# Side-chain replacements in a nanobody directed at a YCII-related protein

The target was a YCII-related domain-containing protein from Actinomycetota.

Target sequence: MSYLWTAELTPGAETSDDDLAGAGIGKRFDDQAQAEAWLAEYYDDLSDLGVAQVSLFEEDRLVYGPMSLDEQ

Starting nanobody, numbered sequentially along the chain: QVQLQESGGGLVQAGDSLRLSCAASGRIAINLAFGWFRQAPGKEREFVAGIELSDGSTHYADFVKGRFTISRDNVKNTVYLQMNSLKPEDTAVYYCAAKFWIRASWAAEYFHYWGQGTQVTVSS

The two are predicted to dock like this:
Amino acid sequence: MSYLWTAELTPGAETSDDDLAGAGIGKRFDDQAQAEAWLAEYYDDLSDLGVAQVSLFEEDRLVYGPMSLDEQ
Amino acid sequence: QVQLQESGGGLVQAGDSLRLSCAASGRIAINLAFGWFRQAPGKEREFVAGIELSDGSTHYADFVKGRFTISRDNVKNTVYLQMNSLKPEDTAVYYCAAKFWIRASWAAEYFHYWGQGTQVTVSS
Repeated sequence: MSYLWTAELTPGAETSDDDLAGAGIGKRFDDQAQAEAWLAEYYDDLSDLGVAQVSLFEEDRLVYGPMSLDEQ
Repeated sequence: QVQLQESGGGLVQAGDSLRLSCAASGRIAINLAFGWFRQAPGKEREFVAGIELSDGSTHYADFVKGRFTISRDNVKNTVYLQMNSLKPEDTAVYYCAAKFWIRASWAAEYFHYWGQGTQVTVSS
């Protein structure tokens, strides 16, 4: 089973698919805990890159999301 | 990233009260949850109390039995643990921790941000 994060950009953002891939969007994880740990480490970078929301998939099944990366 | 700093630990007598503080800094995302854990020497780290930032929902370990209350101050990004009716068995290092509330679990293995801990000692 593999997990991955998908990203939804802030309206008007011009972030490319290559930029997203370079930041780790599309990286696959063996389990959900690893995916969550990765997000905890990199969500600041994703937010700075223009990612507004992320969703977690197991294969084609939505596990969680969309989740906003906005500050409190 | 999220950084956590506990304070307020100390030596007290059984029956006393103590309030722990956890100051959170960095980018505090709305979907974070904060938890207090404790660990006595030779024992595993155990969940005490937790709070979800999004809606303020709280959860407590069974052993708390209404003696402890978790709360937060959103302006200061500080989470508190009010501990009343302290017992010698509450002696431990208390840790503040945080995670994204994706998996609805308070198990320590799912928490990614941890403070350094504060010692609470309750004498007879």

All structures were modelled, and effects on binding were predicted from those models rather than measured.

## 1. Variant N31D, I102F, R103S, A107P

In the starting nanobody, the initial baseline, N31 (CDR1) hydrogen-bonded to target Y64 and touched M67. In CDR3, I102 lay against target W5, E36, Y64 and M67, R103 grazed a target helix, and A107 made no lasting contact. Replacing them together was predicted to be strongly deleterious. No reliable binding mode emerged, and no single replacement could be blamed.

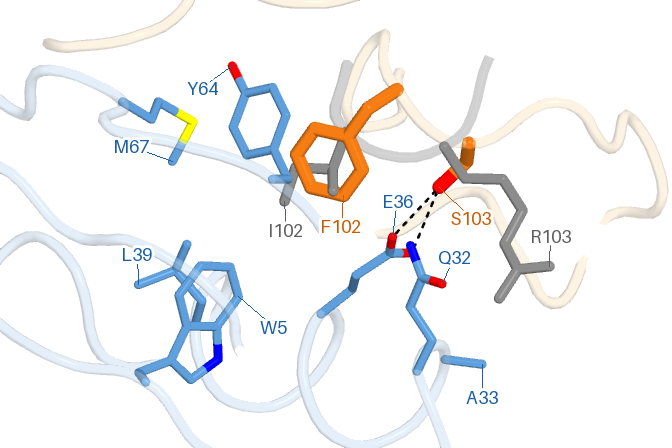
I102F and R103S near target W5, Q32, E36 and Y64, with old side chains gray, new ones orange and target residues blue. Only one of the repeated predictions is pictured each time, with dashes for its possible hydrogen bonds; a bond that most other predictions lack is treated as absent in the text.

## 2. Variant R27E, L53V, W101L, I102Y

Besides I102, this variant altered binder R27 (CDR1), salt-bridged to target D44, D48 and E71; L53 (CDR2), which brushed target Q72; and W101 (CDR3), whose backbone hydrogen-bonded to target Y64. The predicted effect was severely deleterious, leaving the complex poorly defined. Placing glutamate among acidic residues may have contributed through repulsion.

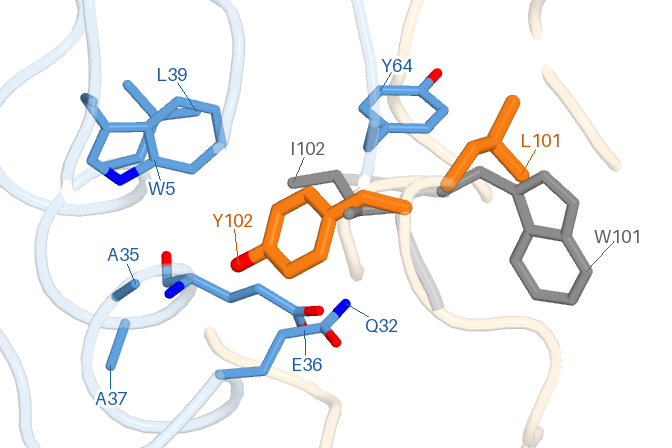
I102Y and W101L overlaid on the baseline pose, near target W5, E36 and Y64.

## 3. Variant I28F, F100L, W101Y, Y113E

Binder I28 (CDR1) and W101 made backbone hydrogen bonds to target Q72 and Y64, respectively. In CDR3, F100 rested on target A40, Y43 and M67, while Y113 touched target A40 and hydrogen-bonded to its backbone. The combination was predicted to be highly deleterious. Docking became uncertain, possibly because aromatic packing on the helix was lost.

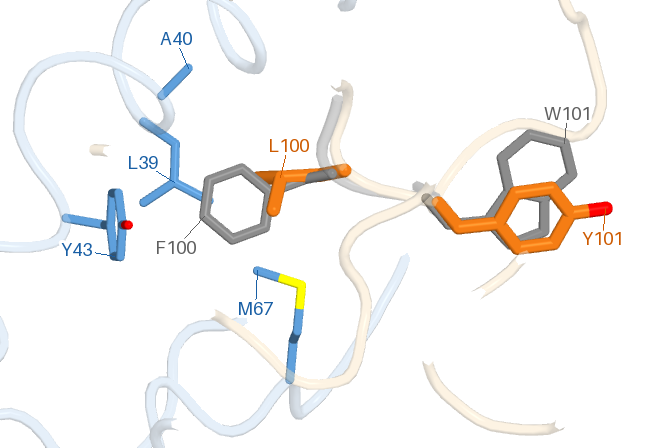
F100L and W101Y overlaid on the baseline pose, near target A40, Y43 and M67.

## 4. Variant I28L, N31R, R103K, Y113L

Binder I28, N31 and Y113 had hydrogen-bonded to target Q72, Y64 and A40, respectively, while R103 was peripheral. These replacements were predicted to be strongly deleterious and yielded no dependable pose. Leucine lacks tyrosine's hydroxyl and arginine is much longer than asparagine, but their effects could not be separated.

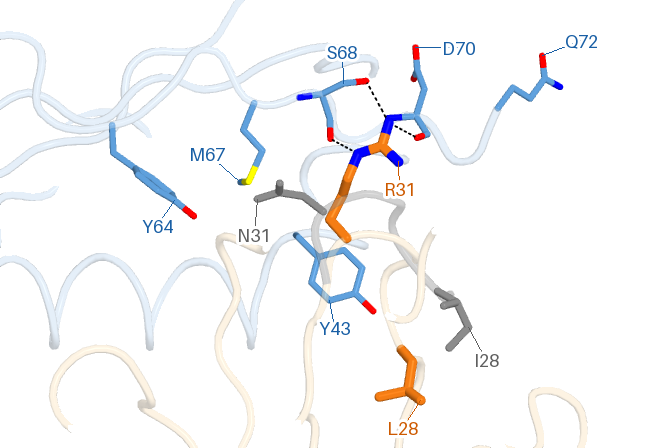
N31R and I28L near target Y64, M67 and Q72.

## 5. Variant R27P, I28T, N31M, F100Y

Binder R27, I28 and N31 had tied CDR1 to the target's acidic patch, Q72 and Y64, while binder F100 covered target A40, Y43 and M67. The prediction was markedly deleterious, with no settled orientation. Proline cannot form salt bridges and restricts the backbone, one of several possible causes.

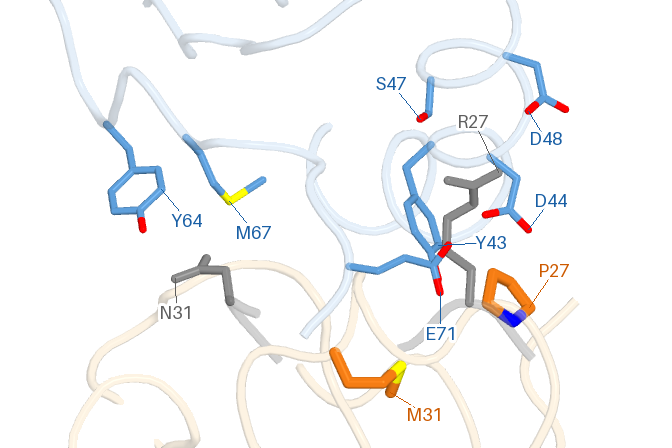
R27P and N31M overlaid on the baseline pose, near target D44, Y64 and E71.

## 6. Variant F100I

Here only binder F100, the ring against target A40, Y43 and M67, was replaced. Isoleucine was predicted to be strongly deleterious, and the nanobody could not be placed reliably. Hydrophobicity alone therefore seemed insufficient: a shorter, branched side chain probably could not cover the same surface.

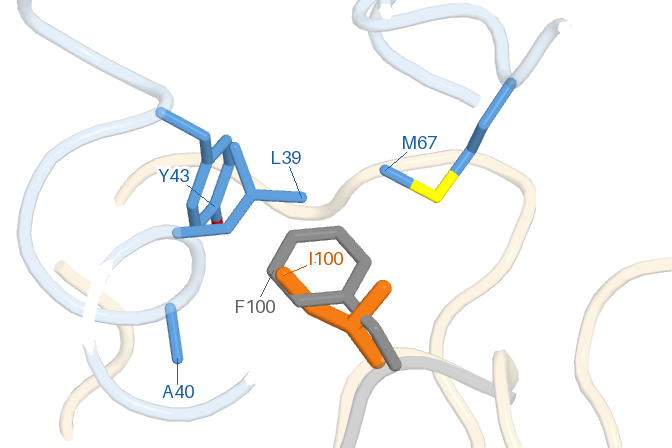
F100I beside target L39, A40, Y43 and M67.

## 7. Variant R27H

Besides its salt bridges, binder R27 contacted target Y43 and S47. Histidine was predicted to be beneficial, and R27H entered the baseline.

H27 kept the backbone hydrogen bond to target Y43, packed against Y43, D44 and E71, and hydrogen-bonded to D44 and the L69 backbone. Elsewhere, binder R103 gained a salt bridge to target E36. A compact polar ring apparently suited this acidic patch without needing a full positive charge.

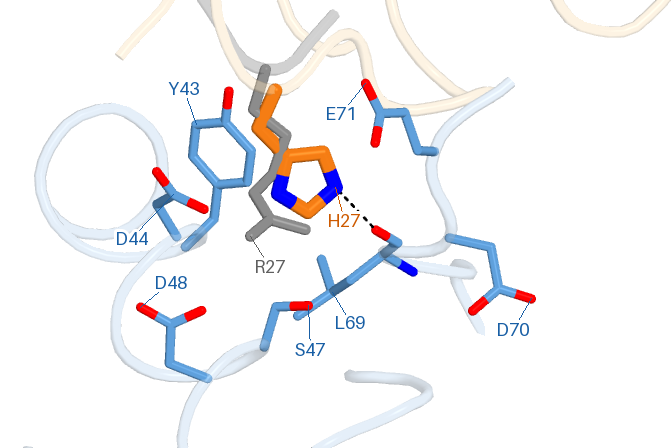
R27H among target Y43, D44, L69 and E71.

## 8. Variant L53Y, F100V, I102H, Y113I

Binder L53 had skimmed target Q72, F100 and Y113 had met at target A40, and I102 had reached target W5 and Y64. Against the new baseline, the variant was predicted to be severely deleterious. No credible complex formed, and valine at position 100 plausibly shared isoleucine's shortcoming.

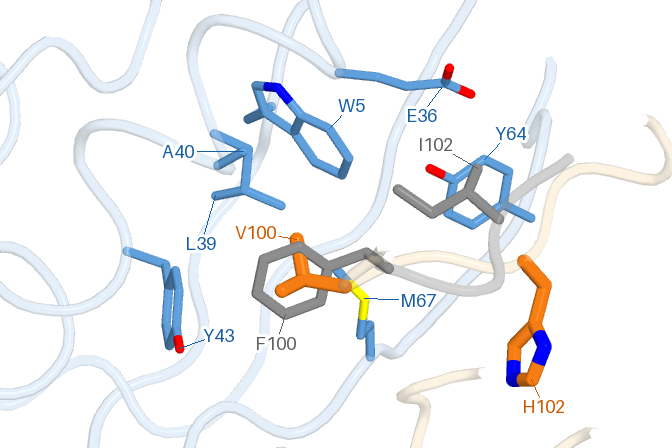
F100V and I102H near target W5, Y43, Y64 and M67.

## 9. Variant I30Q, F100V, R103G, H112R

Along with F100, this variant changed binder I30 (CDR1), which contacted target D70 and Q72; R103, paired with target E36; and H112 (CDR3), which lay on target E36, A37 and A40. A strongly deleterious effect was predicted. The pose was unresolved, and losing the F100 ring could have masked the other effects.

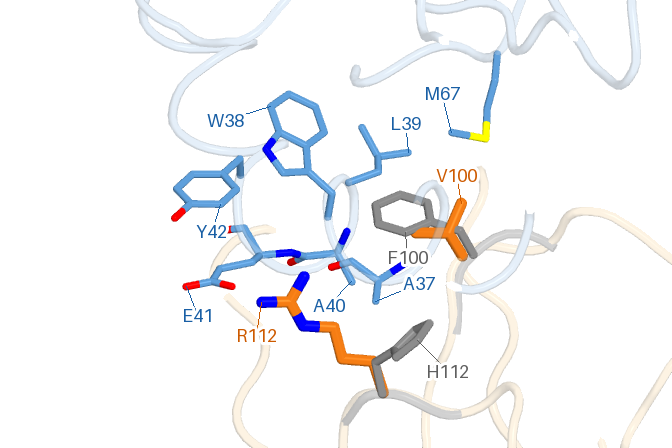
H112R and F100V overlaid on the baseline pose, near target A37, A40 and M67.

## 10. Variant A29V

Binder A29 (CDR1) only just reached target Y43 and the tail from L69 to Q72. Valine was predicted to be strongly beneficial and joined H27 in the baseline.

V29 packed against target Y43 and L69, and binder F100 now also reached target L39. Filling a hydrophobic gap apparently outweighed losing the backbone hydrogen bonds of binder I30 and W101 and the R103 salt bridge.

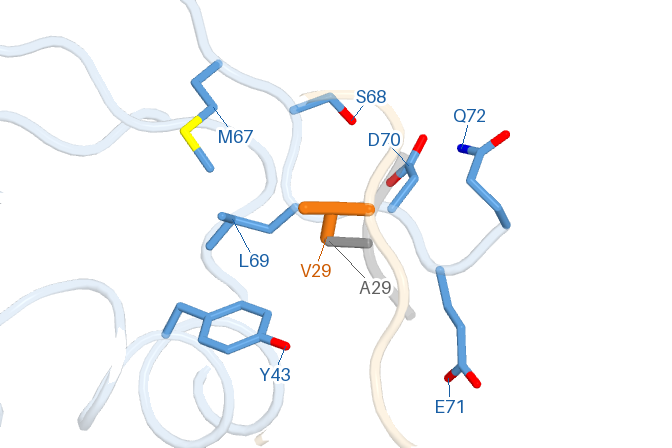
A29V beside target Y43, L69 and neighbouring tail residues.

## 11. Variant N31K

Binder N31 still hydrogen-bonded to target Y64 and touched M67. Its replacement by lysine was predicted to be highly deleterious. K31 retained the M67 contact but lost the hydrogen bond, suggesting that the site preferred a short hydrogen-bond acceptor to a long cation.

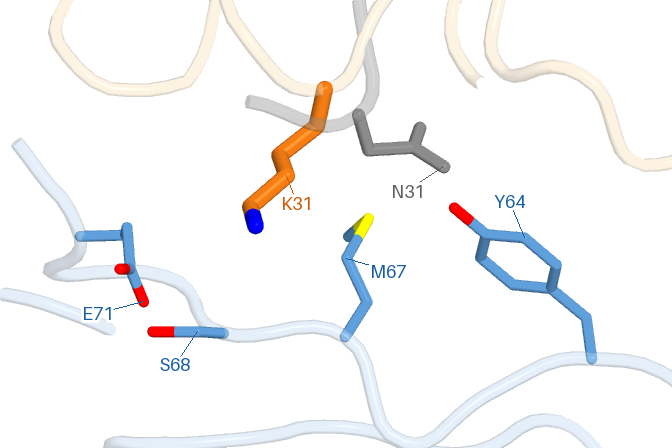
N31K near target Y64 and M67.

## 12. Variant I102R

In this baseline, binder I102 sat against target W5, E36 and Y64. Arginine was predicted to be severely deleterious, and no trustworthy arrangement remained. Despite the nearby glutamate, this partly aromatic site probably could not accommodate a long, charged side chain.

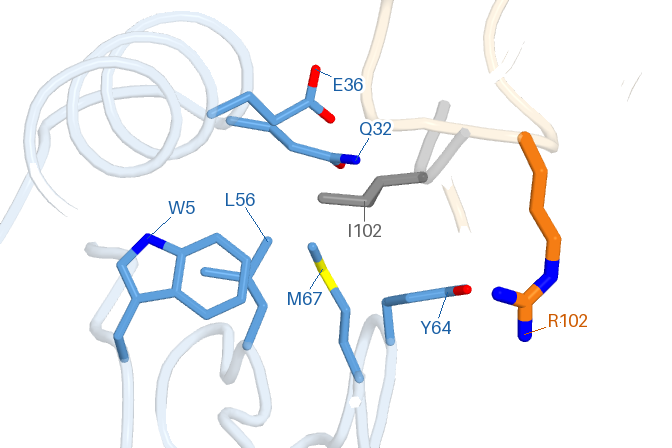
I102R overlaid on the baseline pose, near target W5, E36 and Y64.

## 13. Variant H112K

Binder H112 lay along the target helix at E36, A37 and A40. For lysine, the prediction was strongly deleterious. K112 kept the alanine contacts but lost target E36, while binder R103 gained contact with target Q32. The ring may have fitted the helix better, although these modest changes did not fully explain so large an effect.

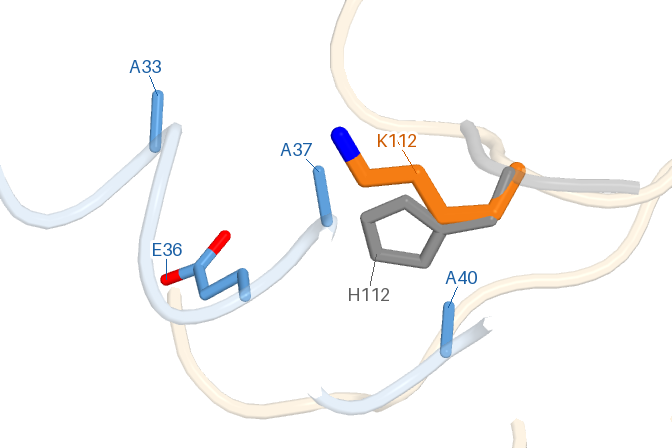
H112K beside target E36, A37 and A40.

## 14. Variant N31D, A108E, Y110M, Y113F

Binder N31 and Y113 hydrogen-bonded to target Y64 and the A40 backbone, respectively. In CDR3, Y110 touched target A33, whereas A108 had no persistent partner. The combination was predicted to be beneficial, and all four replacements were carried forward.

D31 preserved asparagine's contacts and added packing against target Y64. F113 gave up the hydrogen bond but touched target Y43 as well as A40. Binder E108 and M110 made no stable contacts, while R103 engaged target Q32 and regained its E36 salt bridge. Improved packing may have helped, but no replacement was isolated. N31D had also appeared in variant 1, showing that a deleterious combination can contain a tolerable replacement.

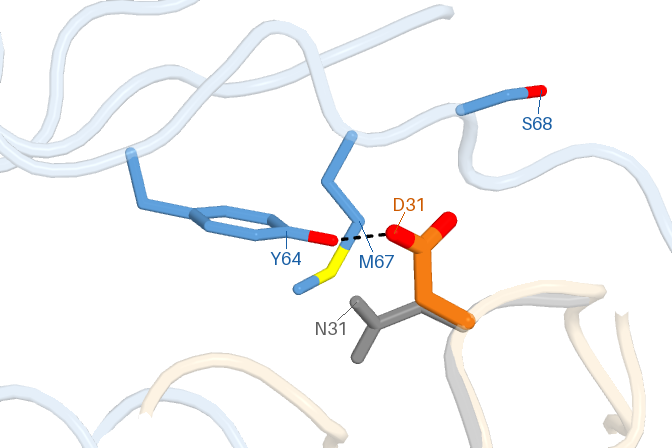
N31D beside target Y64, M67 and S68.

## 15. Variant I102P

Binder I102 now contacted target W5, E36, Y64 and M67. Proline was predicted to be markedly deleterious. P102 touched only target Y64, and binder D31 lost its packing there. A new backbone hydrogen bond from binder V2 to target Y43 apparently could not offset the reduced hydrophobic contact.

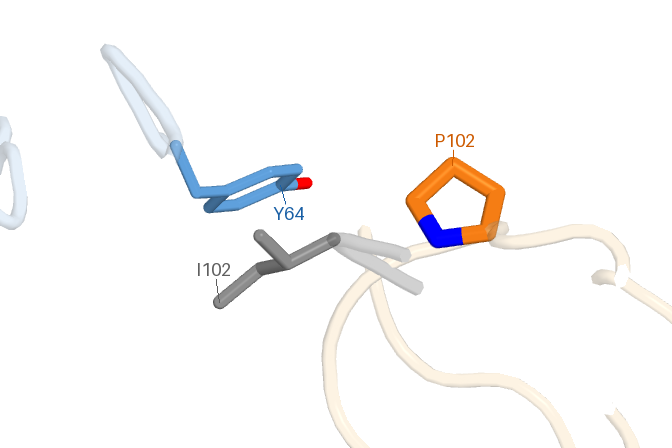
I102P beside target Y64, with the old binder overlaid on the new pose.

## 16. Variant I28H

Binder I28 shared a backbone-to-backbone hydrogen bond with target Q72. Introducing histidine was predicted to be strongly deleterious and left the binding geometry uncertain. A backbone contact did not explain this sensitivity; isoleucine may have helped shape CDR1.

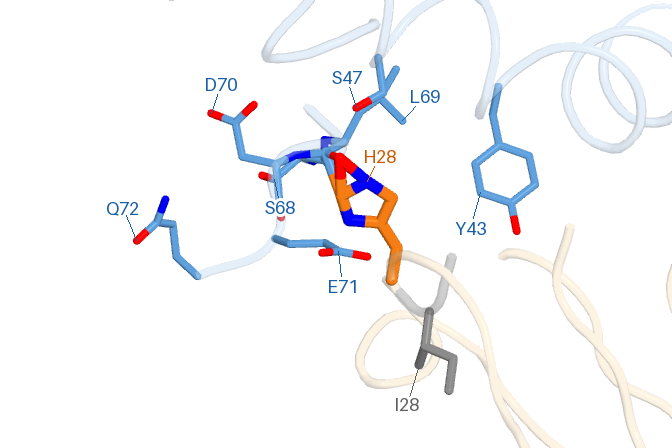
I28H near target D70, E71 and Q72.

## 17. Variant H27K, D31Y, F100V, I102W

Binder H27 hydrogen-bonded to target Y43, D44 and L69, and D31 to target Y64, while binder F100 and I102 supplied hydrophobic packing. Replacing all four was predicted to be severely deleterious, with no convincing pose. The individual causes were unresolved, although removing the F100 ring had sufficed earlier.

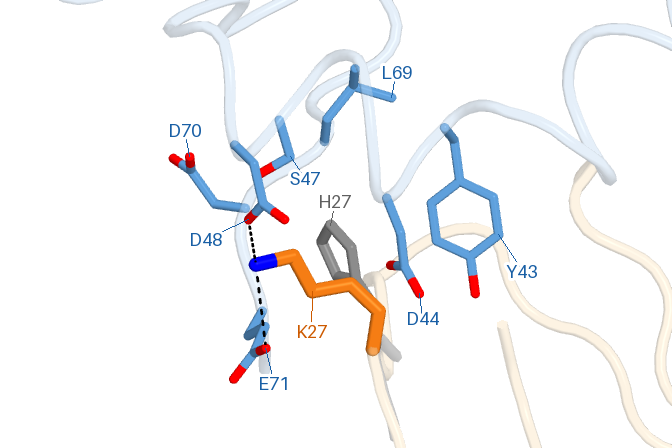
H27K near target Y43, D44, L69 and E71.

## What the predictions favored

Variant 14 was the best design, with a large predicted improvement over the start. It carried R27H, A29V, N31D, A108E, Y110M and Y113F.

Final sequence: QVQLQESGGGLVQAGDSLRLSCAASGHIVIDLAFGWFRQAPGKEREFVAGIELSDGSTHYADFVKGRFTISRDNVKNTVYLQMNSLKPEDTAVYYCAAKFWIRASWAEEMFHFWGQGTQVTVSS

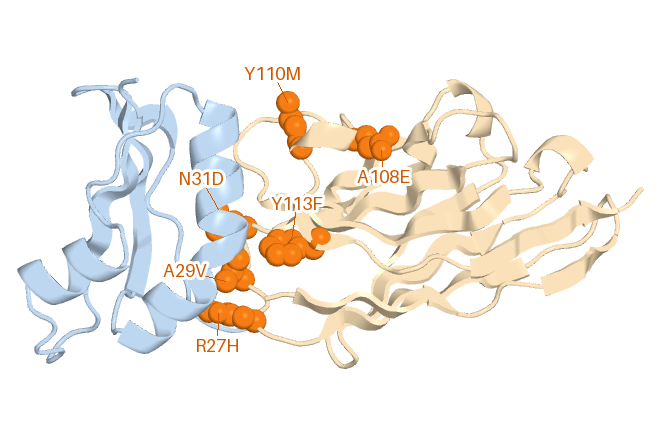
The final complex, with the target pale blue, the binder pale orange and side chains differing from the start as orange spheres.

In CDR1, the predictions favored a compact polar ring at position 27, facing target D44 and the L69 backbone, and a small branched hydrophobe at 29, against target Y43 and L69. They also favored keeping isoleucine at 28 and a short acceptor, asparagine or aspartate, at 31 for target Y64.

In CDR3, they favored phenylalanine at 100 against target L39, A40, Y43 and M67, isoleucine at 102 against target W5 and Y64, and histidine at 112 along the helix. Arginine at 103 and phenylalanine at 113 contacted the target in the best design, but neither position was tested alone.

The replacements to avoid, each predicted to be strongly deleterious by itself, were histidine at 28, lysine at 31 or 112, isoleucine at 100, and arginine or proline at 102. Although the target was acidic, the predictions favored close packing and well-placed hydrogen bonds over added positive charge.